The binder covers a helical surface of FlgN, a flagellar biosynthesis protein from Enterobacterales. One part of this surface offers basic side chains beside a hydrophobic patch built around a tryptophan. The other mixes acidic and aliphatic residues, with glutamines lying between the two. The binder is an antibody Fv whose VL takes the basic part and whose VH takes the acidic one.

Target sequence: MSSAAERVKILLRDLKQDTQHYDSLRVLLLAQRDAMIECNGEKTEEIGRELLDIYQQLHSSAQRRSATLSAFKLATDATGIQSLLPRLPPPVREQADSWWRSLELRASECQQLNERNGMLLNNQVEMLDSLINNRPEDYLYQR

Starting design: VH: QITLKESGPTLVKPTQTLTLTCTFSGFSLSESFMLYSWIRQPPGKALEWLALISSHGLKINNPSLKSRLTVTKDTSKNQVVLTMTNMDPVDTATYYCARGGIVSNDVYWGQGTLVTVSS VL: DIQMTQSPSSLSTSVGDRVTITCRASQGILFFLAWYQQKPGKAPKLLIYEADDLQSGVASRFSGSGSGTDFTFTISSLQPEDVATYFCQQDFSYPWTFGQGTKLEIK

Modelled complex:
């Protein structure tokens, strides 16, 4: 069983690493949009695999954070983080708070990019459905 | 057996652009969650971190070098490339490439290449 | 930028002696500090990461401690093969920065 100090060290490492993960996610989401606009299926598929890799790391980090919050008998959401931070020594607390706020901003930006890309994909699917339902031309277009 | 090798000119004239290539063996640049850095060491001085590119395309430059640095990677050639503009004699150093994972203990360095900037 | 200041700049001591090198950061870096060994003409070799974690394959006579701004690197019993320059590096924030190094010699 990990000590309280070791759990805090894992949390701090994860917060720092997640900052880089979200920065990479932003790069990939911008590239995904470009690949969709160019209709480059091979590139779109490659980026999709890289996105899944990052999402798995963010998920694992969130699970470790939840376990830490539970070990301190705190809620496993943002409320729990806000309850944990005041218990940390001041220099650690200030840095953890700064990283958490930065992560919230980064996550919000990535969510907006992802939603924009999702809308682009939906428009492409709707366009393909229209072409298929207009029969003679449907056999000429296949993707 | 992971190895890194720097290649490029060993002598550059002031104001010219330096291009250095790092070639990787024993792993692929398509592997996730790696950071590829360029670091230099002037003779008898401390190491200076220059720039990195991540396996997912994130690029970070040392701000002290202002937009002089460009880092790119070519996954098909297993290469990472540093371009540094407007070279000056103070840029004379041994240049290293390095690979580090997001976990800070997965670190490999090249042998380094001495670049001399002189008329 | 975070400045890393090492002490001493050079050190000459005997085989079997305990060696202590310090590194001070200009601001708090928590535990995000590494110690490297560099022999002449060679690339740096990582010895200690995250202030006090020993890298795989590195002898147990090497150790690190500290957090915040003050860090210590120790060789418990100096061996002849330990003649090298040692330096710290922070990876807390960009740009990553290095100490100026400590040249270690045997009397």
């Amino acid at each position: 069983m990990s000590s309280a100090a070791e759990r805090v060290k894992i949390l701090l490492r994860d917060l720092k690493q997640d900052t880089q993960h979200y920065d990479s996610l932003r790069v990939l989401l911008l590239a995904q949009r470009d690949a969709m606009i160019e209709c480059n299926g091979e590139k779109t598929e490659e980026i999709g695999r890289e996105l899944l890799d990052i999402y798995q790391q963010l998920h694992s980090s969130a699970q470790r954070r939840s376990a830490t919050l539970s070990a301190f008998k705190l809620a496993t959401d943002a409320t729990g983080i806000q309850s944990l931070l005041p218990r940390l020594p001041p220099p650690v607390r200030e840095q953890a708070d700064s990283w958490w706020r930065s992560l919230e901003l980064r996550a919000s930006e990535c969510q907006q990019l992802n939603e924009r890309n999702g809308m682009l994909l939906n428009n492409q699917v709707e366009m393909l459905d229209s072409l298929i339902n207009n029969r003679p031309e449907d056999y000429l277009y296949q993707r | 057996q992971i190895t890194l090798k720097e290649s490029g000119p060993t002598l550059v004239k002031p104001t010219q652009t330096l291009t250095l290539t790092c070639t990787f063996s024993g792993f692929s640049l398509s592997e996730s969650f790696m950071l590829y850095s360029w670091i230099r060491q002037p003779p008898g001085k401390a190491l200076e971190w220059l720039a990195l590119i991540s396996s997912h395309g994130l690029k970070i430059n040392n701000p002290s070098l202002k937009s002089r640095l460009t880092v790119t990677k070519d996954t098909s050639k297993n290469q990472v490339v540093l371009t540094m503009t407007n070279m000056d004699p103070v840029d004379t150093a041994t240049y290293y490439c390095a690979r580090g994972g997001i976990v800070s203990n997965d670190v490999y360095w090249g042998q380094g290449t001495l670049v001399t900037v002189s008329s | 930028d975070i400045q890393m200041t090492q002490s001493p700049s050079s050190l000459s001591t005997s085989v079997g002696d305990r060696v202590t090198i310090t590194c001070r950061a200009s601001q708090g870096i928590l535990f995000f500090l590494a110690w490297y060994q560099q022999k002449p003409g060679k690339a740096p070799k990582l010895l200690i990461y995250e202030a006090d974690d020993l890298q795989s394959g590195v002898a147990s006579r090497f150790s690190g401690s500290g957090s915040g701004t003050d860090f210590t690197f120790t060789i418990s019993s100096l061996q002849p093969e330990d003649v090298a320059t040692y330096f710290c590096q922070q990876d807390f924030s960009y740009p990553w920065t290095f100490g100026q190094g400590t040249k270690l010699e045997i009397k």

Residues are numbered sequentially along each chain, without an antibody numbering scheme. Every structure here, and every judgment of how a mutation affects binding, is computed rather than measured.

## VH Leu58 to Phe

The mutation of VH Leu58 to Phe is flagged as lowering predicted affinity. In CDR-H2, the leucine rests against target Asp23. The ring keeps that contact and also reaches target Val27, so the contacts alone do not explain the loss. Leucine stays.

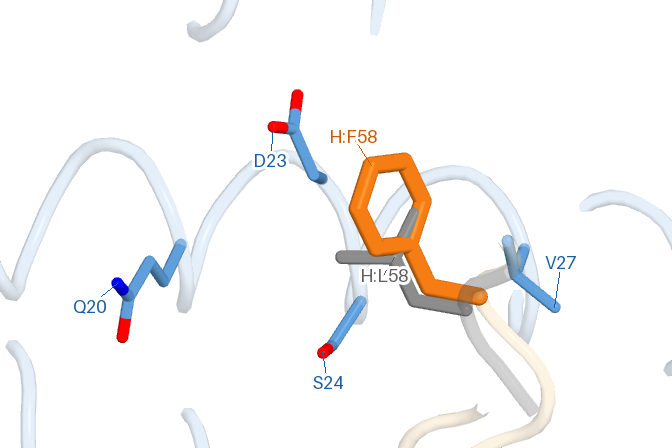
VH Leu58 to Phe beside target Asp23 and Val27, with the old side chain gray, the new one orange and target residues blue. Dashes in these pictures mark polar contacts in a single prediction; the description keeps to bonds found in a majority of the models.

## VH Leu35 to Phe, VL Leu30 to Arg

If VH Leu35 to Phe and VL Leu30 to Arg are tested together, they are expected to fall far behind the starting design. VH Leu35 only grazes target Gln20, while VL Leu30, in CDR-L1, nestles among target Leu12, Val92, Gln95 and Trp99. The mutant cannot be placed reliably on FlgN. A charge may suit that largely hydrophobic patch poorly, but either mutation could be responsible, and both are dropped.

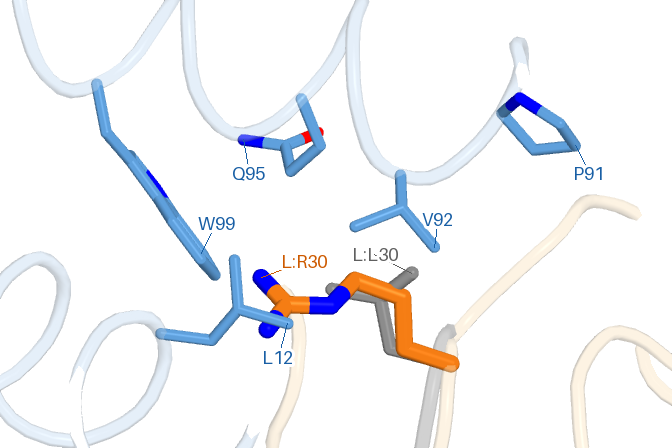
VL Leu30 to Arg, overlaid on the earlier pose, near target Leu12, Val92 and Trp99.

## VL Glu50 to Thr

Once VL Glu50 becomes Thr, predicted affinity is much lower. This CDR-L2 glutamate forms a salt bridge with target Arg13, which a short, neutral threonine cannot do. That is a plausible cause, although the mutant's binding geometry is uncertain. Glutamate stays.

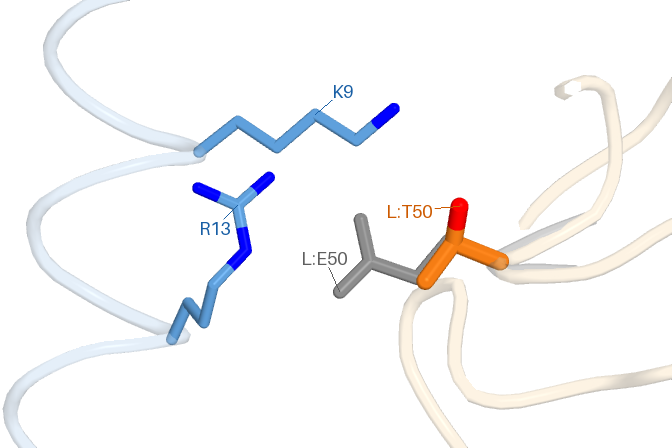
VL Glu50 to Thr, overlaid on the earlier pose, with target Lys9 and Arg13.

## VL Phe32 to Tyr

Following the mutation of VL Phe32 to Tyr, the Fv is predicted to bind far less tightly. The CDR-L1 ring lies against target Arg13, Lys16 and Trp99. An added hydroxyl may lack room or a partner there, but no dependable model of the complex emerges to show it. Phenylalanine stays.

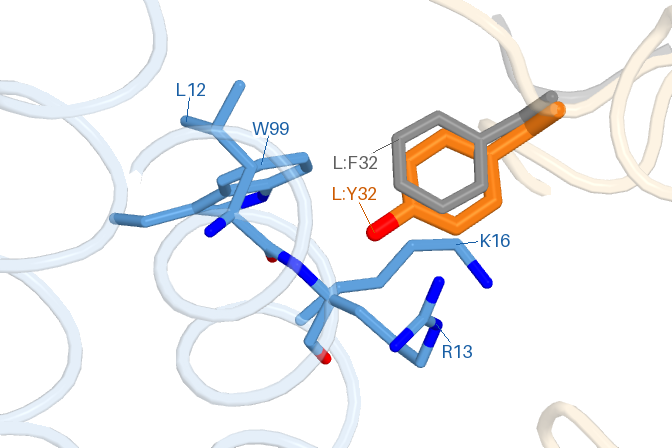
VL Phe32 to Tyr, overlaid on the earlier pose, among target Arg13, Lys16 and Trp99.

## VL Leu30 to Val, VL Phe31 to Pro

The computed affinity of the mutant with VL Leu30 to Val and VL Phe31 to Pro comes out far behind the start. Of the leucine's partners, valine keeps only target Val92. Proline still meets target Lys9 and Leu12, and VL Asp91 gains a salt bridge to target Lys16. Thinner hydrophobic cover or a constrained loop may outweigh that gain. Neither mutation is kept.

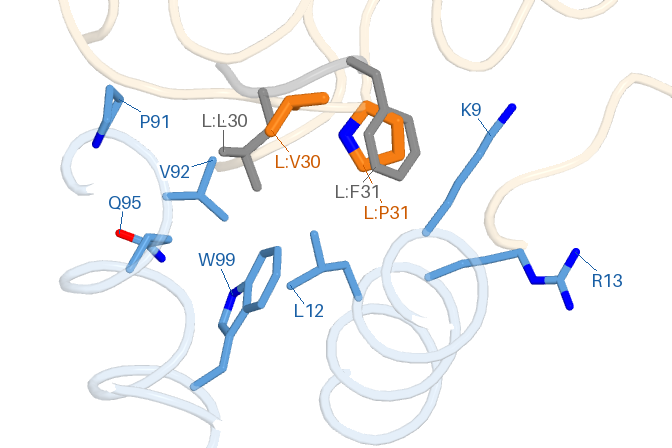
VL Leu30 to Val and Phe31 to Pro, with target Lys9, Leu12 and Val92.

## VH Leu35 to Gln, VH Val103 to Thr

Carrying VH Leu35 to Gln and VH Val103 to Thr, the Fv is predicted to bind better than the start. In CDR-H1, glutamine turns a glancing contact with target Gln20 into a hydrogen bond, as suits a pair of amides. In CDR-H3, threonine gives up the valine's faint touch on target Gln17, and VH Ile102 stops packing against that residue. The new bond may explain the gain, though neither mutation is tested alone. Both enter the best design so far.

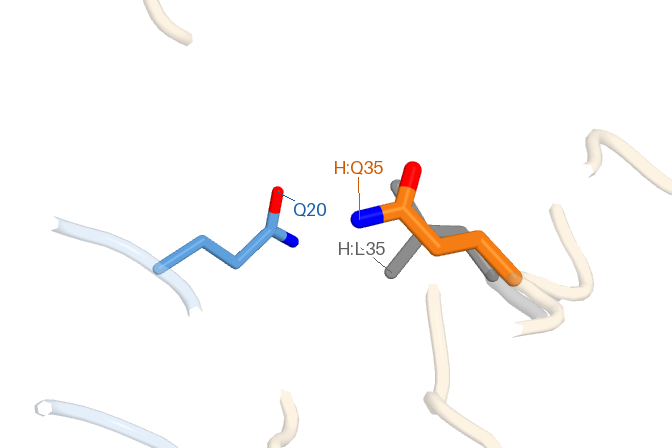
VH Leu35 to Gln beside target Gln20.

## VL Phe92 to Leu

The prediction for VL Phe92 to Leu is a drop in affinity from the best design so far. Both side chains, in CDR-L3, lie against target Gln95 and Trp99, so no lost partner accounts for it. The mutant is set aside.

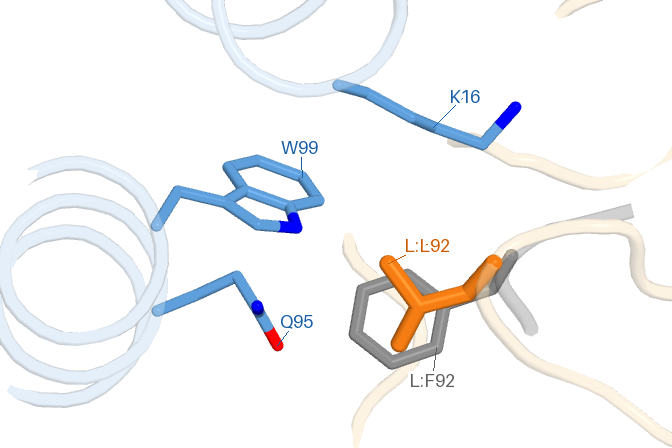
VL Phe92 to Leu beside target Gln95 and Trp99.

## VH His56 to Asn, VL Glu50 to Gln

If VH His56 to Asn is tested with VL Glu50 to Gln, the pair is expected to trail the best design so far by a wide margin. The CDR-H2 histidine contacts target Leu28, Glu50 and Ile54 and hydrogen-bonds to that glutamate. VL Glu50 leans on target Lys9 and pairs with target Arg13. The mutant has no trustworthy pose; lost ring surface, lost charge or both could matter. Neither mutation is kept.

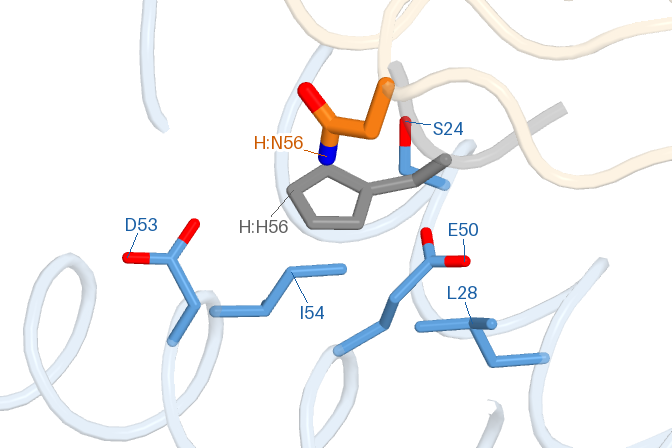
VH His56 to Asn near target Leu28, Glu50 and Ile54.

## VL Asp53 to Glu

Once VL Asp53 becomes Glu, predicted affinity is about unchanged. Either acid forms a salt bridge from CDR-L2 to target Lys9, whose flexibility probably absorbs the extra length. The best design so far stands.

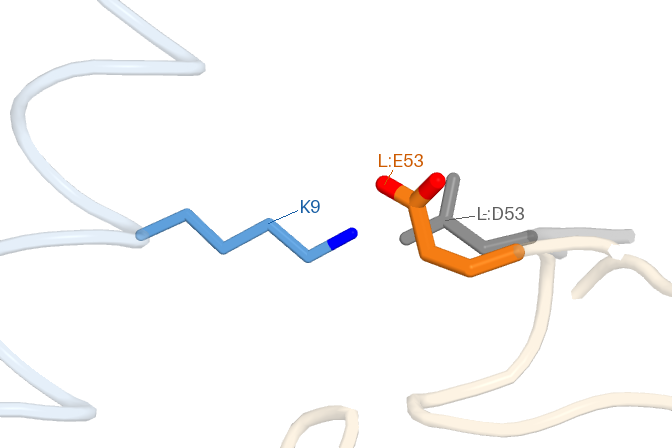
VL Asp53 to Glu beside target Lys9.

## VH Gly57 to Asp, VL Trp96 to Tyr

Following VH Gly57 to Asp and VL Trp96 to Tyr, modelled binding is about as tight as in the best design so far. VH position 57 skims target Val27 either way. The CDR-L3 tyrosine brushes target Gln20, where tryptophan had no stable contact. VH Gln35 loses its hydrogen bond to that glutamine, while VH His56 reaches target Ser24 and VL Asp91 forms a salt bridge with target Lys16. Gains and losses may cancel, and the pair is not adopted.

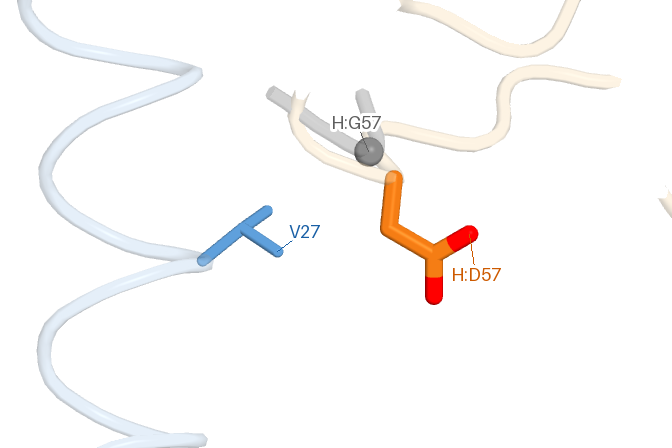
VH Gly57 to Asp beside target Val27.

## VH Gly57 to Asp

Set against the best design so far, the computed affinity of VH Gly57 to Asp alone comes out ahead, and the mutation is kept. Its contact with target Val27 remains marginal and does not explain the gain. The comparison suggests that VL Tyr96 offset this benefit in the previous mutant.

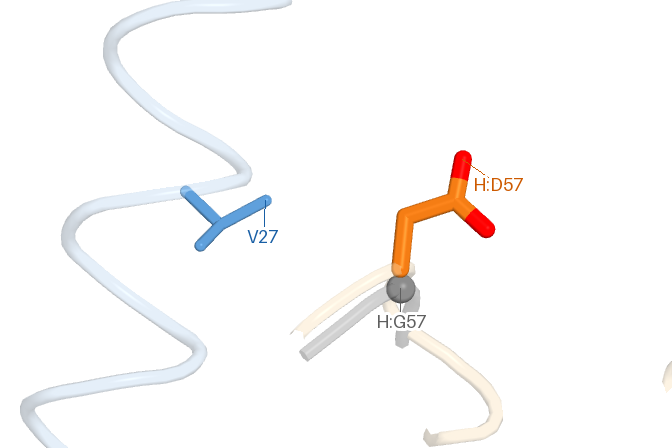
VH Gly57 to Asp with target Val27.

## VL Asp53 to Glu, VL Ser93 to Gly

Carrying VL Asp53 to Glu and VL Ser93 to Gly, the Fv is predicted to bind far worse than the best design so far. This time the salt bridge to target Lys9 fades to a faint contact. Neither residue at VL position 93 steadily touches FlgN, but glycine might loosen CDR-L3. The earlier tolerance of glutamate points toward the glycine without proving it. The pair is dropped.

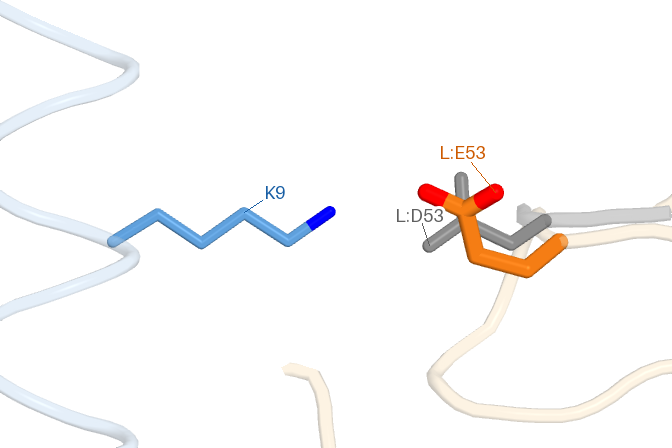
VL Asp53 to Glu with target Lys9.

## VH Ser54 to Asn, VL Asp53 to Glu, VL Phe92 to Leu

Together, VH Ser54 to Asn, VL Asp53 to Glu and VL Phe92 to Leu register a rise in predicted affinity. The longer asparagine hydrogen-bonds to target Ser24, which serine hardly reaches. VL Glu53 loses the bridge to target Lys9, VL Leu92 retains target Gln95 and Trp99, and VL Phe31 and Glu50 settle against target Arg13. Since neither VL mutation helped singly, the asparagine is a plausible contributor, but it is never isolated. All three are carried forward.

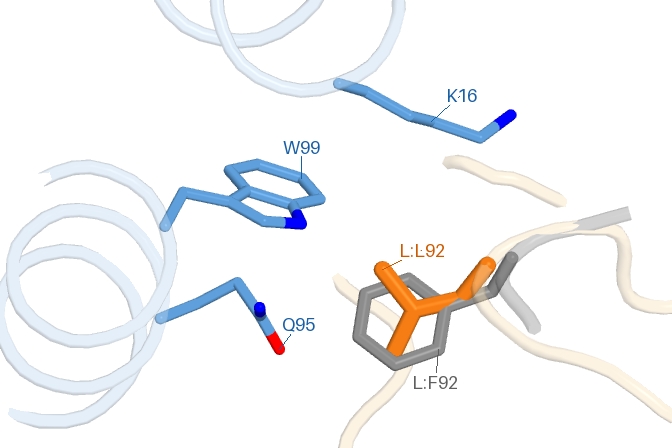
VL Phe92 to Leu with target Lys16, Gln95 and Trp99.

## VH His56 to Leu, VL Phe32 to Met, VL Asp52 to Phe

If tested, the mutant with VH His56 to Leu, VL Phe32 to Met and VL Asp52 to Phe is expected to finish far behind the best design so far. Leucine preserves the histidine's packing but cannot hydrogen-bond to target Glu50. Methionine holds target Lys16 but loses Trp99, and VL Tyr94 loses its hydrogen bond to target Gln20. Closer contact between VL position 52 and target Lys9 apparently does not compensate. None is kept.

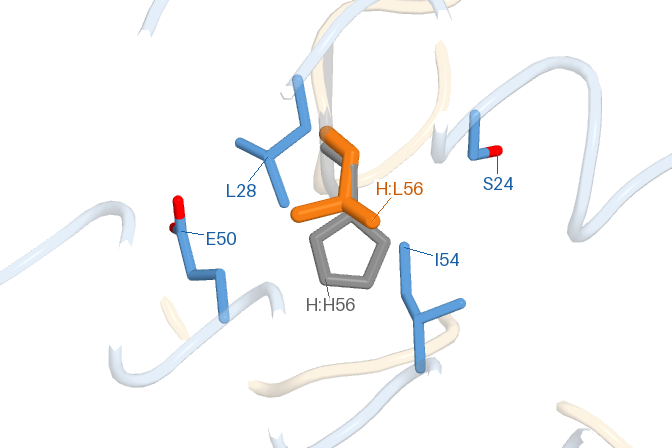
VH His56 to Leu among target Ser24, Leu28, Glu50 and Ile54.

## VH Phe33 to Gly, VH Met34 to Val, VL Leu30 to Ile

Once VH Phe33 to Gly, VH Met34 to Val and VL Leu30 to Ile are in the sequence, predicted affinity is lower. Glycine removes a CDR-H1 ring that covers target His21, Asp53, Ile54 and Gln57, a likely though unisolated cost. VH position 34 has no lasting contact either way, and the isoleucine trades target Leu12 for Trp99. All three are dropped.

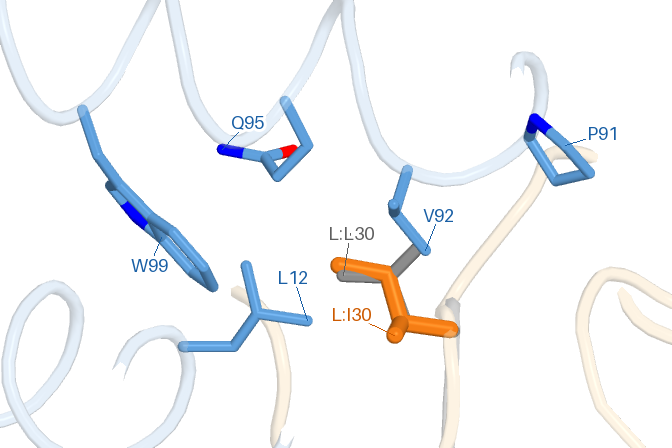
VL Leu30 to Ile among target Leu12, Val92, Gln95 and Trp99.

## VL Leu30 to Gly, VL Leu92 to Tyr, VL Tyr94 to Arg

Following VL Leu30 to Gly, Leu92 to Tyr and Tyr94 to Arg, the Fv is predicted to bind less tightly than the best design so far. Glycine only skims the patch that leucine filled, while the new tyrosine keeps target Gln95 and Trp99. Arginine exchanges a hydrogen bond to target Gln20 for a salt bridge to target Asp23. The VL Gly28 backbone also bonds to target Gln95, and VL Glu53 pairs with target Arg13. These polar gains seem not to repay the losses, and the mutant is set aside.

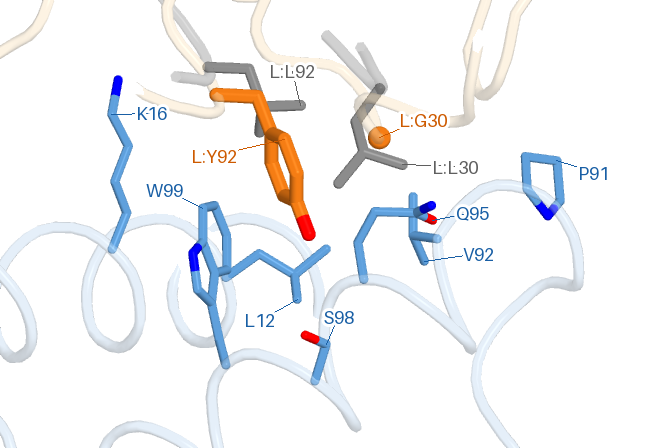
VL Leu30 to Gly and Leu92 to Tyr, with target Val92, Gln95 and Trp99.

## What the predictions favor

The best design overall carries VH Leu35 to Gln, Ser54 to Asn, Gly57 to Asp and Val103 to Thr, with VL Asp53 to Glu and Phe92 to Leu. It is predicted to bind far better than the start, through a confidently modelled interface.

Final design: VH: QITLKESGPTLVKPTQTLTLTCTFSGFSLSESFMQYSWIRQPPGKALEWLALINSHDLKINNPSLKSRLTVTKDTSKNQVVLTMTNMDPVDTATYYCARGGITSNDVYWGQGTLVTVSS VL: DIQMTQSPSSLSTSVGDRVTITCRASQGILFFLAWYQQKPGKAPKLLIYEADELQSGVASRFSGSGSGTDFTFTISSLQPEDVATYFCQQDLSYPWTFGQGTKLEIK

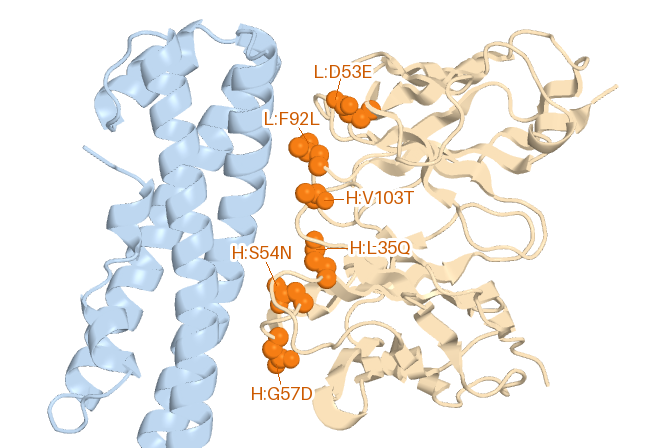
The final complex, with FlgN pale blue, the binder pale orange and side chains that differ from the start as orange spheres.

On the basic, tryptophan-bearing part of FlgN, the predictions favor hydrophobic cover from VL Leu30, Phe31 and Phe32, with a bulky residue at VL position 92. Acids at VL positions 50 and 91 answer target Arg13 and Lys16, whereas salt bridges to target Lys9 appear dispensable.

On the acidic part, they favor rings at VH Phe33 and His56, the latter also hydrogen-bonding to target Glu50, along with aspartate at VH position 57 and leucine at 58. In between, the best designs offer hydrogen-bonding side chains: VH Asn54 for target Ser24 and VL Tyr94 for target Gln20. The bond from VH Gln35 does not persist in the final model.

The predictions argue against removing the charge of VL Glu50, adding a hydroxyl to VL Phe32 or placing phenylalanine at VH position 58. On the weaker evidence of combined mutations, they also discourage shrinking or charging VL Leu30 and introducing glycine or proline into the contact loops, even when new salt bridges appear elsewhere.